The surface this binder covers is a patch on a bacterial acylphosphatase. A loop runs into the start of a helix, and beside it lies a turn between two strands, with several arginines scattered across the region. The binder is a nanobody, and we number it straight along its chain, without an antibody scheme.

Here is the target: MSTDGKTIRVVIRGRVQGVSYRAWTKKQADRHGVAGWVRNLPDRTVEALFSGPAEAVDALLAACRRGPFAARVDGIEVSEEAEPAPGAGFNIRA

And here is the starting nanobody: QVQLQESGGGLVQAGGSLRLSCAASGSGRRIDNMGWYRQAPGKQRELLASITRNRRTYYADSVKDRFTISRDNAKNTVYLQINSLKPEDTAVYYCNSDAADLSGDEDEYWGQGTQVTVSS

A model of the two together, with the target as the first chain:
């Protein structure tokens, strides 16, 4: 099933690993109904893919600029993806 | 909680090599990313190399042609092979790790450090 929407890939910089950023992101994605995934990269950044209705994806991205309590988000690189949504649900990935 | 124990530091002549090890122990958490930092006196701590559980790696540009990170997931141990050592590599080397529970709640852990001294 496909719907009109938006798929973005993000790379999040700052104090964003070791602060439960991935778990927080999954809770936010589930709340907004956004599919995709989030993972820690070895360069200490967090990478994610957000796929869903454009307004939900934009709301999730805005929330990620704040992050969970212990995080400090210094910047987010955003790329649009042409690929279809990865399916239902949002998962923490290795 | 998680405890990190570094070993393998010491005094070595320029051009030499050392292999640093860091074993993680503790209960209740899964060890995720592991990495190595160093700090020379009066300098900021710098990230040298990091490795994920599925062995994806990162190296700082300053060391990427001389240092190699690896890990043994069964032992929760990360290694740093440091070759072609120079006097400017003299520093305390720190192991770092993230550890998470099943919900993804995580904390960052640091070892106490191991001294590497490179003589000319």
């Amino acid at each position: 099933m496909s719907t009109d929407g938006k798929t973005i890939r993000v790379v999040i910089r700052g104090r964003v690993q070791g602060v439960s950023y991935r778990a927080w992101t999954k809770k936010q994605a589930d709340r907004h109904g956004v599919a995709g995934w989030v993972r820690n990269l070895p360069d200490r950044t967090v990478e994610a893919l957000f796929s869903g209705p454009a307004e939900a994806v934009d709301a999730l991205l805005a929330a990620c600029r704040r992050g969970p309590f212990a995080a400090r988000v210094d910047g987010i690189e955003v790329s649009e993806e042409a690929e279809p949504a990865p399916g239902a649900g949002f998962n923490i990935r290795a | 909680q998680v405890q990190l124990q570094e070993s393998g530091g010491g005094l070595v002549q320029a051009g030499g090599s050392l292999r640093l090890s860091c074993a993680a122990s503790g209960s209740g958490r899964r060890i995720d990313n592991m990495g190595w930092y160093r700090q020379a006196p009066g300098k900021q701590r710098e990230l040298l190399a990091s490795i994920t559980r599925n062995r994806r790696t990162y190296y700082a540009d300053s060391v990427k042609d001389r240092f190699t990170i690896s890990r043994d997931n069964a032992k929760n141990t990360v290694y740093l092979q440091i070759n072609s050592l120079k006097p400017e590599d003299t520093a305390v080397y720190y192991c770092n790790s993230d550890a998470a529970d099943l919900s993804g709640d995580e904390d960052e852990y640091w070892g106490q450090g191991t001294q590497v001294t490179v003589s000319s």

Every structure and binding effect here is a computed estimate that only experiment could confirm.

We begin with S50D, in the binder's CDR2. Ser50 rests against the target's Pro42 and hydrogen-bonds to its backbone. Given this substitution, we would expect greatly diminished binding. No reliable pose emerges. Aspartate is larger, cannot donate serine's hydrogen bond, and brings negative charge near the target's Asp43, any of which might be responsible.

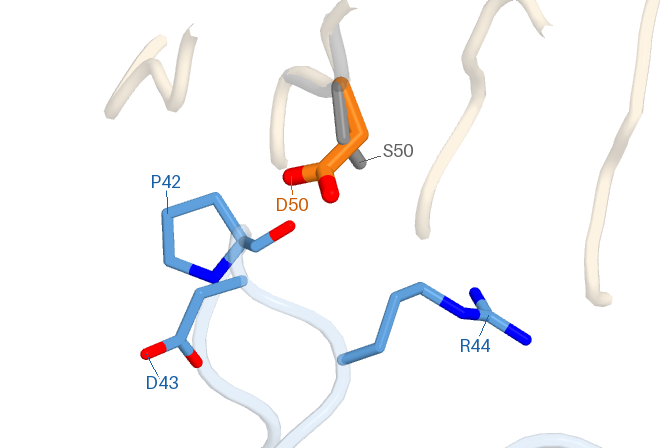
S50D is laid onto the earlier pose near target Pro42, Asp43 and Arg44, with the old side chain gray, the new one orange and the target blue. Only one of the repeated predictions is pictured each time, with dashes for its possible hydrogen bonds; only those that persist from model to model count as bonds in the text.

Next comes R56F+T57H+N96G+D98E. In CDR2, Arg56 lies on the target's Pro42 and Thr57 grazes it. In CDR3, Asn96 brushes the target's Arg44 and Asp98 forms a salt bridge with it. Relative to the starting design, this one is predicted to bind far worse. Its placement is uncertain, and we cannot single out a substitution.

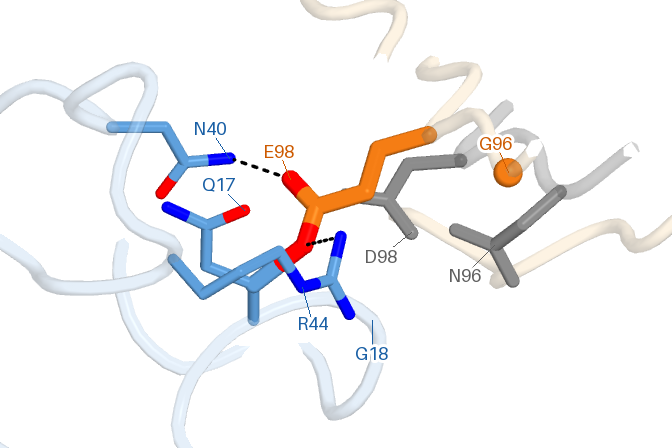
D98E and N96G appear with target Gln17, Gly18, Asn40 and Arg44.

Now take D32E+S50N+R56Y+E108P. Besides the two CDR2 contacts with target Pro42, this alters Asp32 in CDR1, paired with target Arg22, and Glu108 in CDR3, paired with target Arg15 and Arg44. With these included, the binder is expected to fall far short of the starting design. It finds no convincing position. Proline cannot make glutamate's salt bridges, but that is only one possible cause.

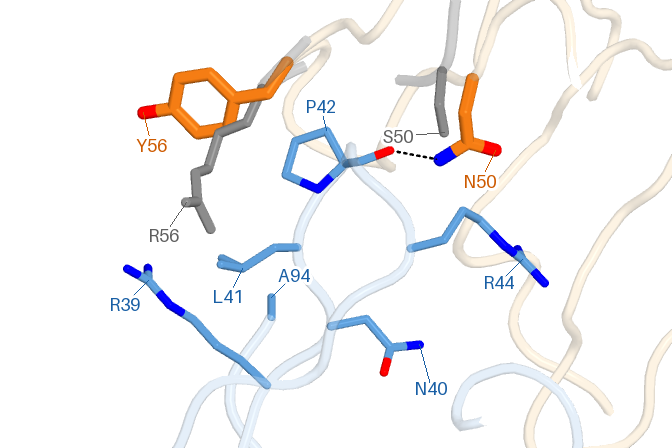
R56Y and S50N appear with target Arg39 through Pro42, Arg44 and Ala94.

D32S+R56T+D98S+S103E replaces the acids facing target Arg22 and Arg44, the arginine on target Pro42, and a CDR3 serine skimming target Ala23 and Ile92. My read of the prediction is a large loss in affinity. The complex is again poorly defined. Giving up two salt bridges may contribute, and easing the likely repulsion between binder Arg56 and target Arg39 does not rescue it.

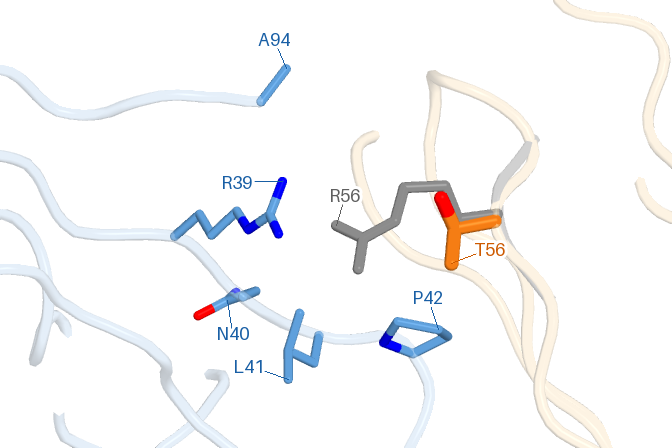
R56T is laid onto the earlier pose near target Arg39 through Pro42 and Ala94.

Consider R30I+N54D+E106D. Arg30 in CDR1 has no lasting contact, and Asn54 in CDR2 just reaches target Ala94. Glu106 in CDR3 lies along the target's Gly18 to Ser20 loop, hydrogen-bonding to its backbone and pairing with target Arg22. Think of this as a predicted upgrade to binding, and we carry all three substitutions forward.

Binder Asp106 keeps the salt bridge and now bonds to the backbone of target Val19 as well as Gly18 and Ser20. Its neighbor Asp105 gains a bond to target Ser20, while Ile30 and Asp54 make no regular contact. The shorter acid may fit the loop better, though this design alone cannot establish that.

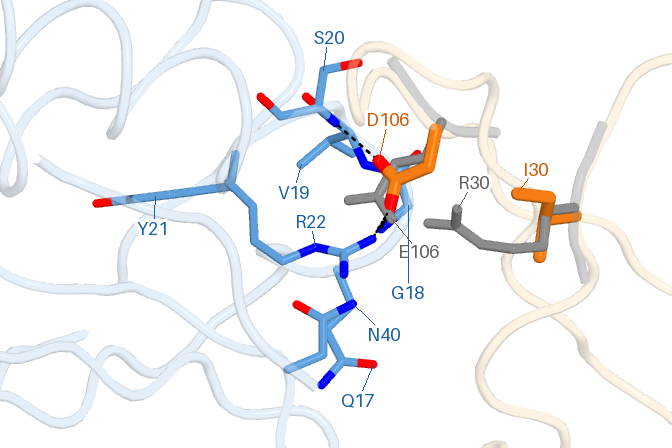
E106D and R30I appear with target Gln17 through Arg22 and Asn40.

D106Y puts an aromatic ring in place of that loop-binding aspartate. Swapping it in is predicted to leave a much weaker binder than the best design so far. No dependable pose remains. Backbone NH groups and an arginine suit a compact carboxylate, and tyrosine is probably too bulky as well as uncharged.

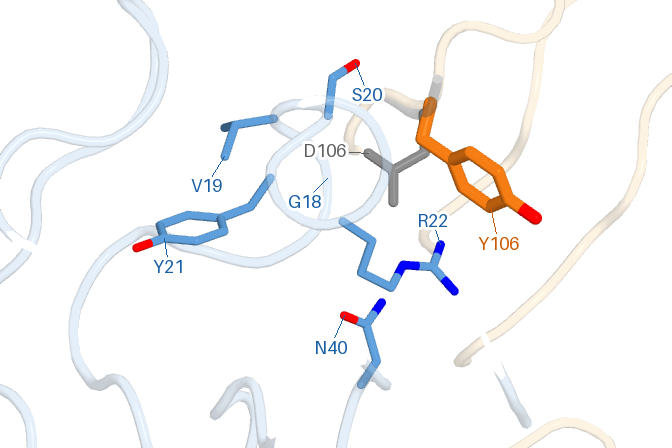
D106Y is laid onto the earlier pose near target Gly18 through Arg22 and Asn40.

D98Y brings the same ring to Asp98, which touches target Gln17 and pairs with target Arg44. Here we would expect essentially unaltered binding, so aspartate stays. Tyr98 lies against target Gln17, Gly18 and Arg44, and hydrogen-bonds to that arginine. Binder Tyr37 and Asn96 also engage it, and binder Arg56 meets target Arg39, while binder Glu108 loses target Arg15. The new contacts plausibly offset the lost salt bridges.

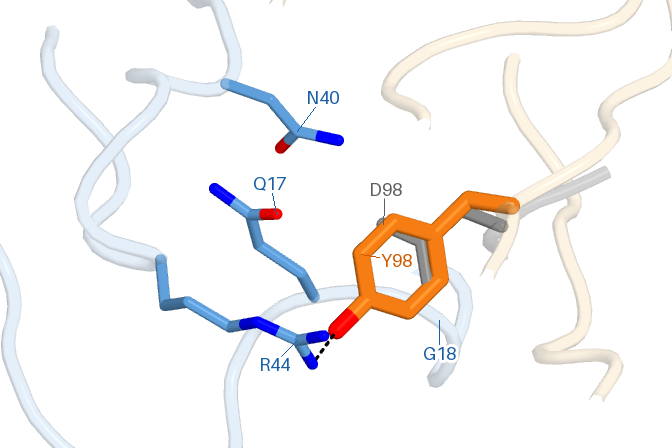
D98Y appears with target Gln17, Gly18, Asn40 and Arg44.

With D106L we return to the aspartate holding the target's loop and Arg22. Relative to the best design so far, predicted binding is far worse, and the nanobody cannot be placed with confidence. Leucine branches like aspartate but has no charge or side-chain hydrogen bonding, which suggests that shape alone is insufficient.

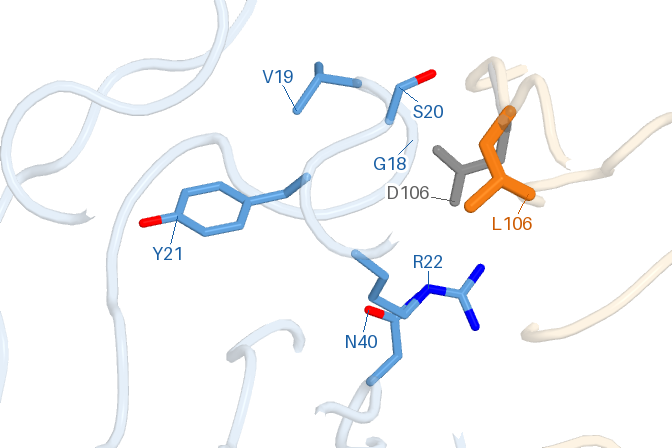
D106L is laid onto the earlier pose near target Gly18 through Arg22 and Asn40.

T57Y+Y58D+D106N changes that aspartate, the threonine at the edge of target Pro42, and Tyr58, which covers target Pro42 and Asp43. As long as these are included, the binder is expected to trail the best design so far badly. The pose is unresolved. Asparagine gives up the charge at 106, and Asp58 trades a ring for an acid near the target's own acid, so either could hurt.

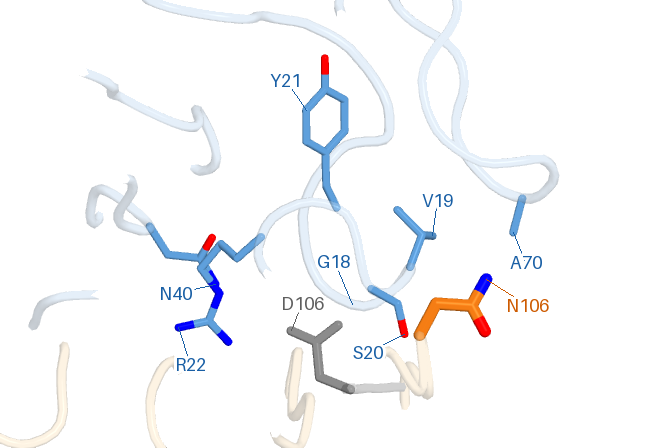
D106N is laid onto the earlier pose near target Gly18 through Arg22, Asn40 and Ala70.

D106E lengthens the loop-binding acid by one carbon. My read here is a predicted loss in affinity. Glu106 still pairs with target Arg22 and keeps its main-chain bond to target Ser20, but its side chain bonds only to the backbone of target Gly18. This isolates one of our earlier substitutions, and suggests that aspartate's length places the carboxylate better.

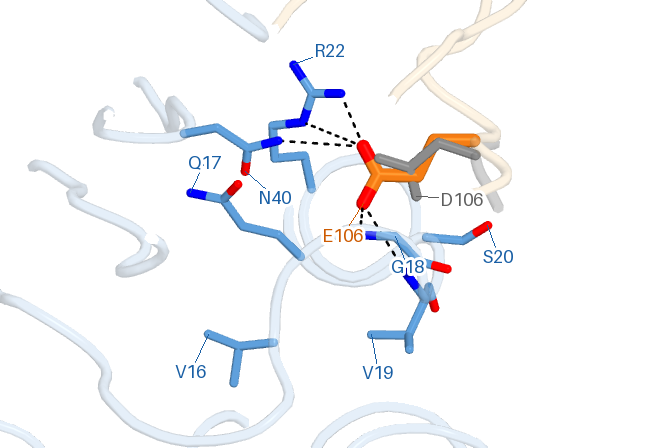
D106E appears with target Val16 through Ser20, Arg22 and Asn40.

I30R+D54N+T57A+D106E restores the starting residues at two positions without steady contacts and at the loop-binding acid, and trims the threonine near target Pro42. Think of it as a predicted downgrade from the best design so far. Arg30 stays clear of the target, and Asn54 and Ala57 only skim it. Glu106 keeps the salt bridge but misses the backbone bonds to target Gly18 and Val19, consistent with a poorer fit for the longer acid.

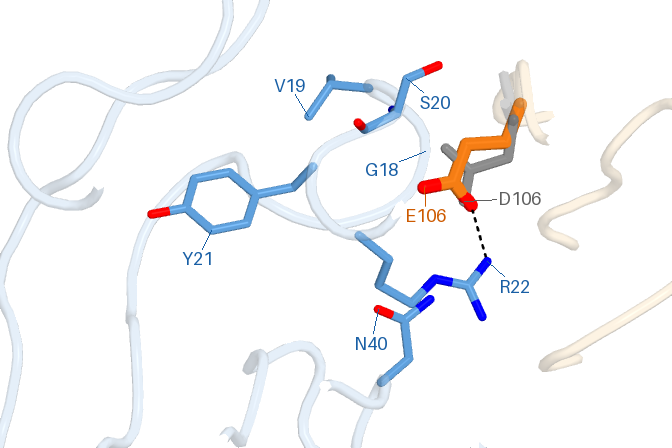
D106E appears with target Gly18 through Arg22 and Asn40.

In S50N+Y58T+D107F, we change the serine bonded to target Pro42, the tyrosine over target Pro42 and Asp43, and a CDR3 aspartate grazing target Gly18. The swap is expected to leave a far weaker binder, and it yields no trustworthy arrangement. Disturbing two contacts with the proline is a plausible cause, though Phe107 may share the blame.

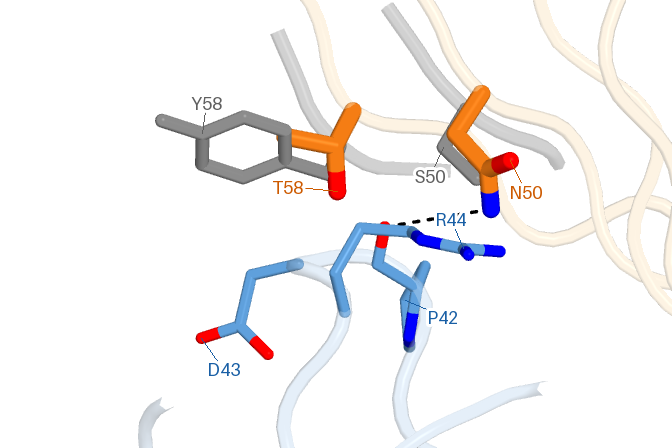
Y58T and S50N appear with target Pro42, Asp43 and Arg44.

D105Q acts on the CDR3 aspartate that touches and hydrogen-bonds to target Ser20. Given this substitution, we would expect improved binding, and it joins the best design so far. Gln105 keeps both contacts, while binder Asp106 loses its bond to target Gly18. The contacts therefore don't explain the gain. Perhaps removing a charge relieves repulsion within this very acidic CDR3.

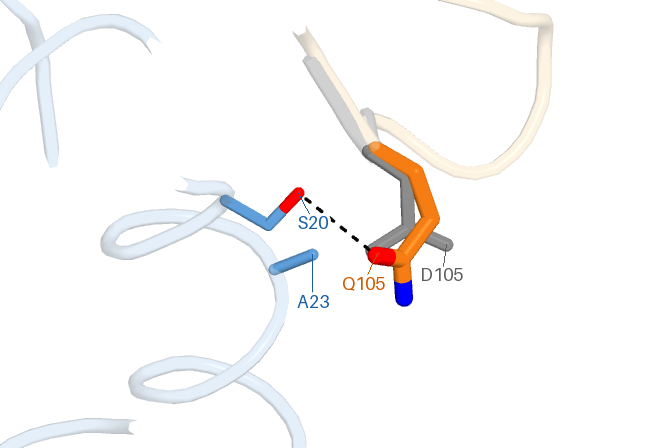
D105Q appears with target Ser20 and Ala23.

S50T+G104R+D106Q+D107S alters the serine on target Pro42, the loop-binding aspartate, and two marginal contacts, Gly104 near target Ala23 and Ile92 and Asp107 near target Gly18. Against the best design so far, it is predicted to bind far worse. No clear docking survives. Losing the charge at 106 and enlarging residue 50 both echo earlier losses, but we cannot separate them from the other substitutions.

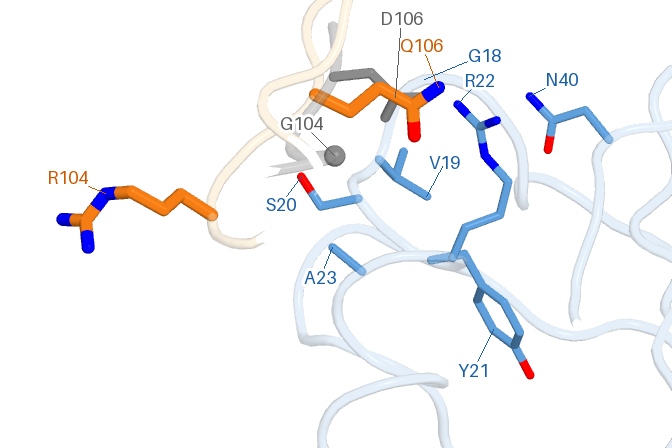
D106Q and G104R appear with target Gly18 through Ala23 and Asn40.

D32L+D106E+D107E changes both acids paired with target Arg22, along with the one beside target Gly18. With these in place, the binder is expected to lag far behind the best design so far. Its position becomes doubtful. Glu106 alone cost less, so removing the Asp32 salt bridge or lengthening residue 107 probably adds to the damage.

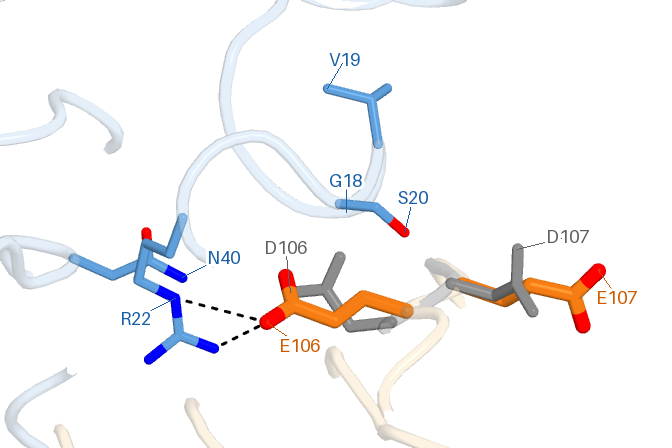
D106E and D107E appear with target Gly18, Val19, Ser20, Arg22 and Asn40.

Now look at R29F+R53S+D98G+L102E. Arg29 in CDR1, Arg53 in CDR2 and Leu102 in CDR3 make no persistent contact, while Asp98 pairs with target Arg44. My read is a predicted gain in affinity, and we keep all four.

Gly98 gives up the salt bridge, and of the new residues only Ser53 reaches the target, lightly, at Ala94. Elsewhere, binder Asp32 gains a hydrogen bond to target Asn40, and framework Leu47 settles against target Arg44. Shedding positive charge may suit this arginine-rich surface, or glycine may let CDR3 relax, but no single substitution can take the credit.

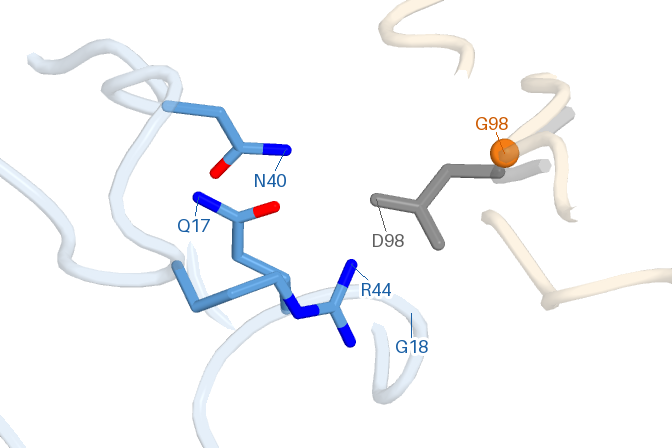
D98G appears with target Gln17, Gly18, Asn40 and Arg44.

That design is the best overall, carrying R29F+R30I+R53S+N54D+D98G+L102E+D105Q+E106D. It is predicted to bind far better than the start, with a moderately confident interface.

Its sequence is: QVQLQESGGGLVQAGGSLRLSCAASGSGFIIDNMGWYRQAPGKQRELLASITSDRRTYYADSVKDRFTISRDNAKNTVYLQINSLKPEDTAVYYCNSGAADESGQDDEYWGQGTQVTVSS

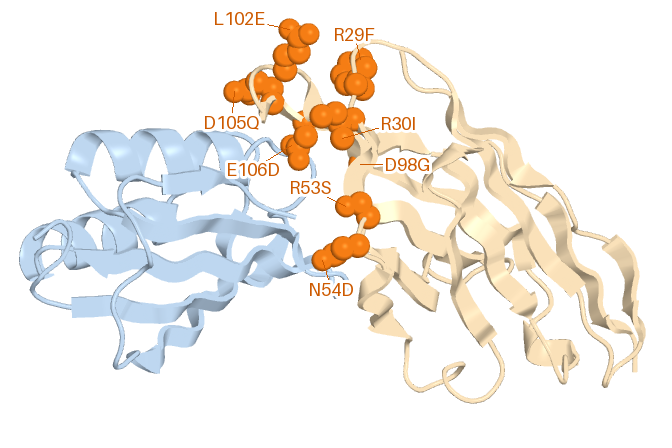
The whole final complex shows the target in pale blue and the binder in pale orange, with side chains that differ from the start as orange spheres.

So what does this target want? Most clearly, the predictions favor a short acid at binder position 106, bonding to the target backbone at Val19 and Ser20 and pairing with Arg22. Glutamate does less well, and hydrophobic replacements do far worse. Next door at 105, neutral glutamine is favored over aspartate against target Ser20.

Around target Pro42, the predictions favor a small serine at binder position 50, flanked by Thr52 and Tyr58. Binder Asp32 offers a second acid to target Arg22, and binder Glu108 pairs with target Arg44, supported by framework Tyr37 and Leu47. The case for keeping Asp32, Arg56, Tyr58 and Glu108 is tentative, since they changed only in combinations, and Thr52, Tyr37 and Leu47 were never varied.

Binder position 98 appears not to need its charge. What the predictions advise against is adding bulk or an acid at 50, and lengthening or neutralizing the aspartate at 106.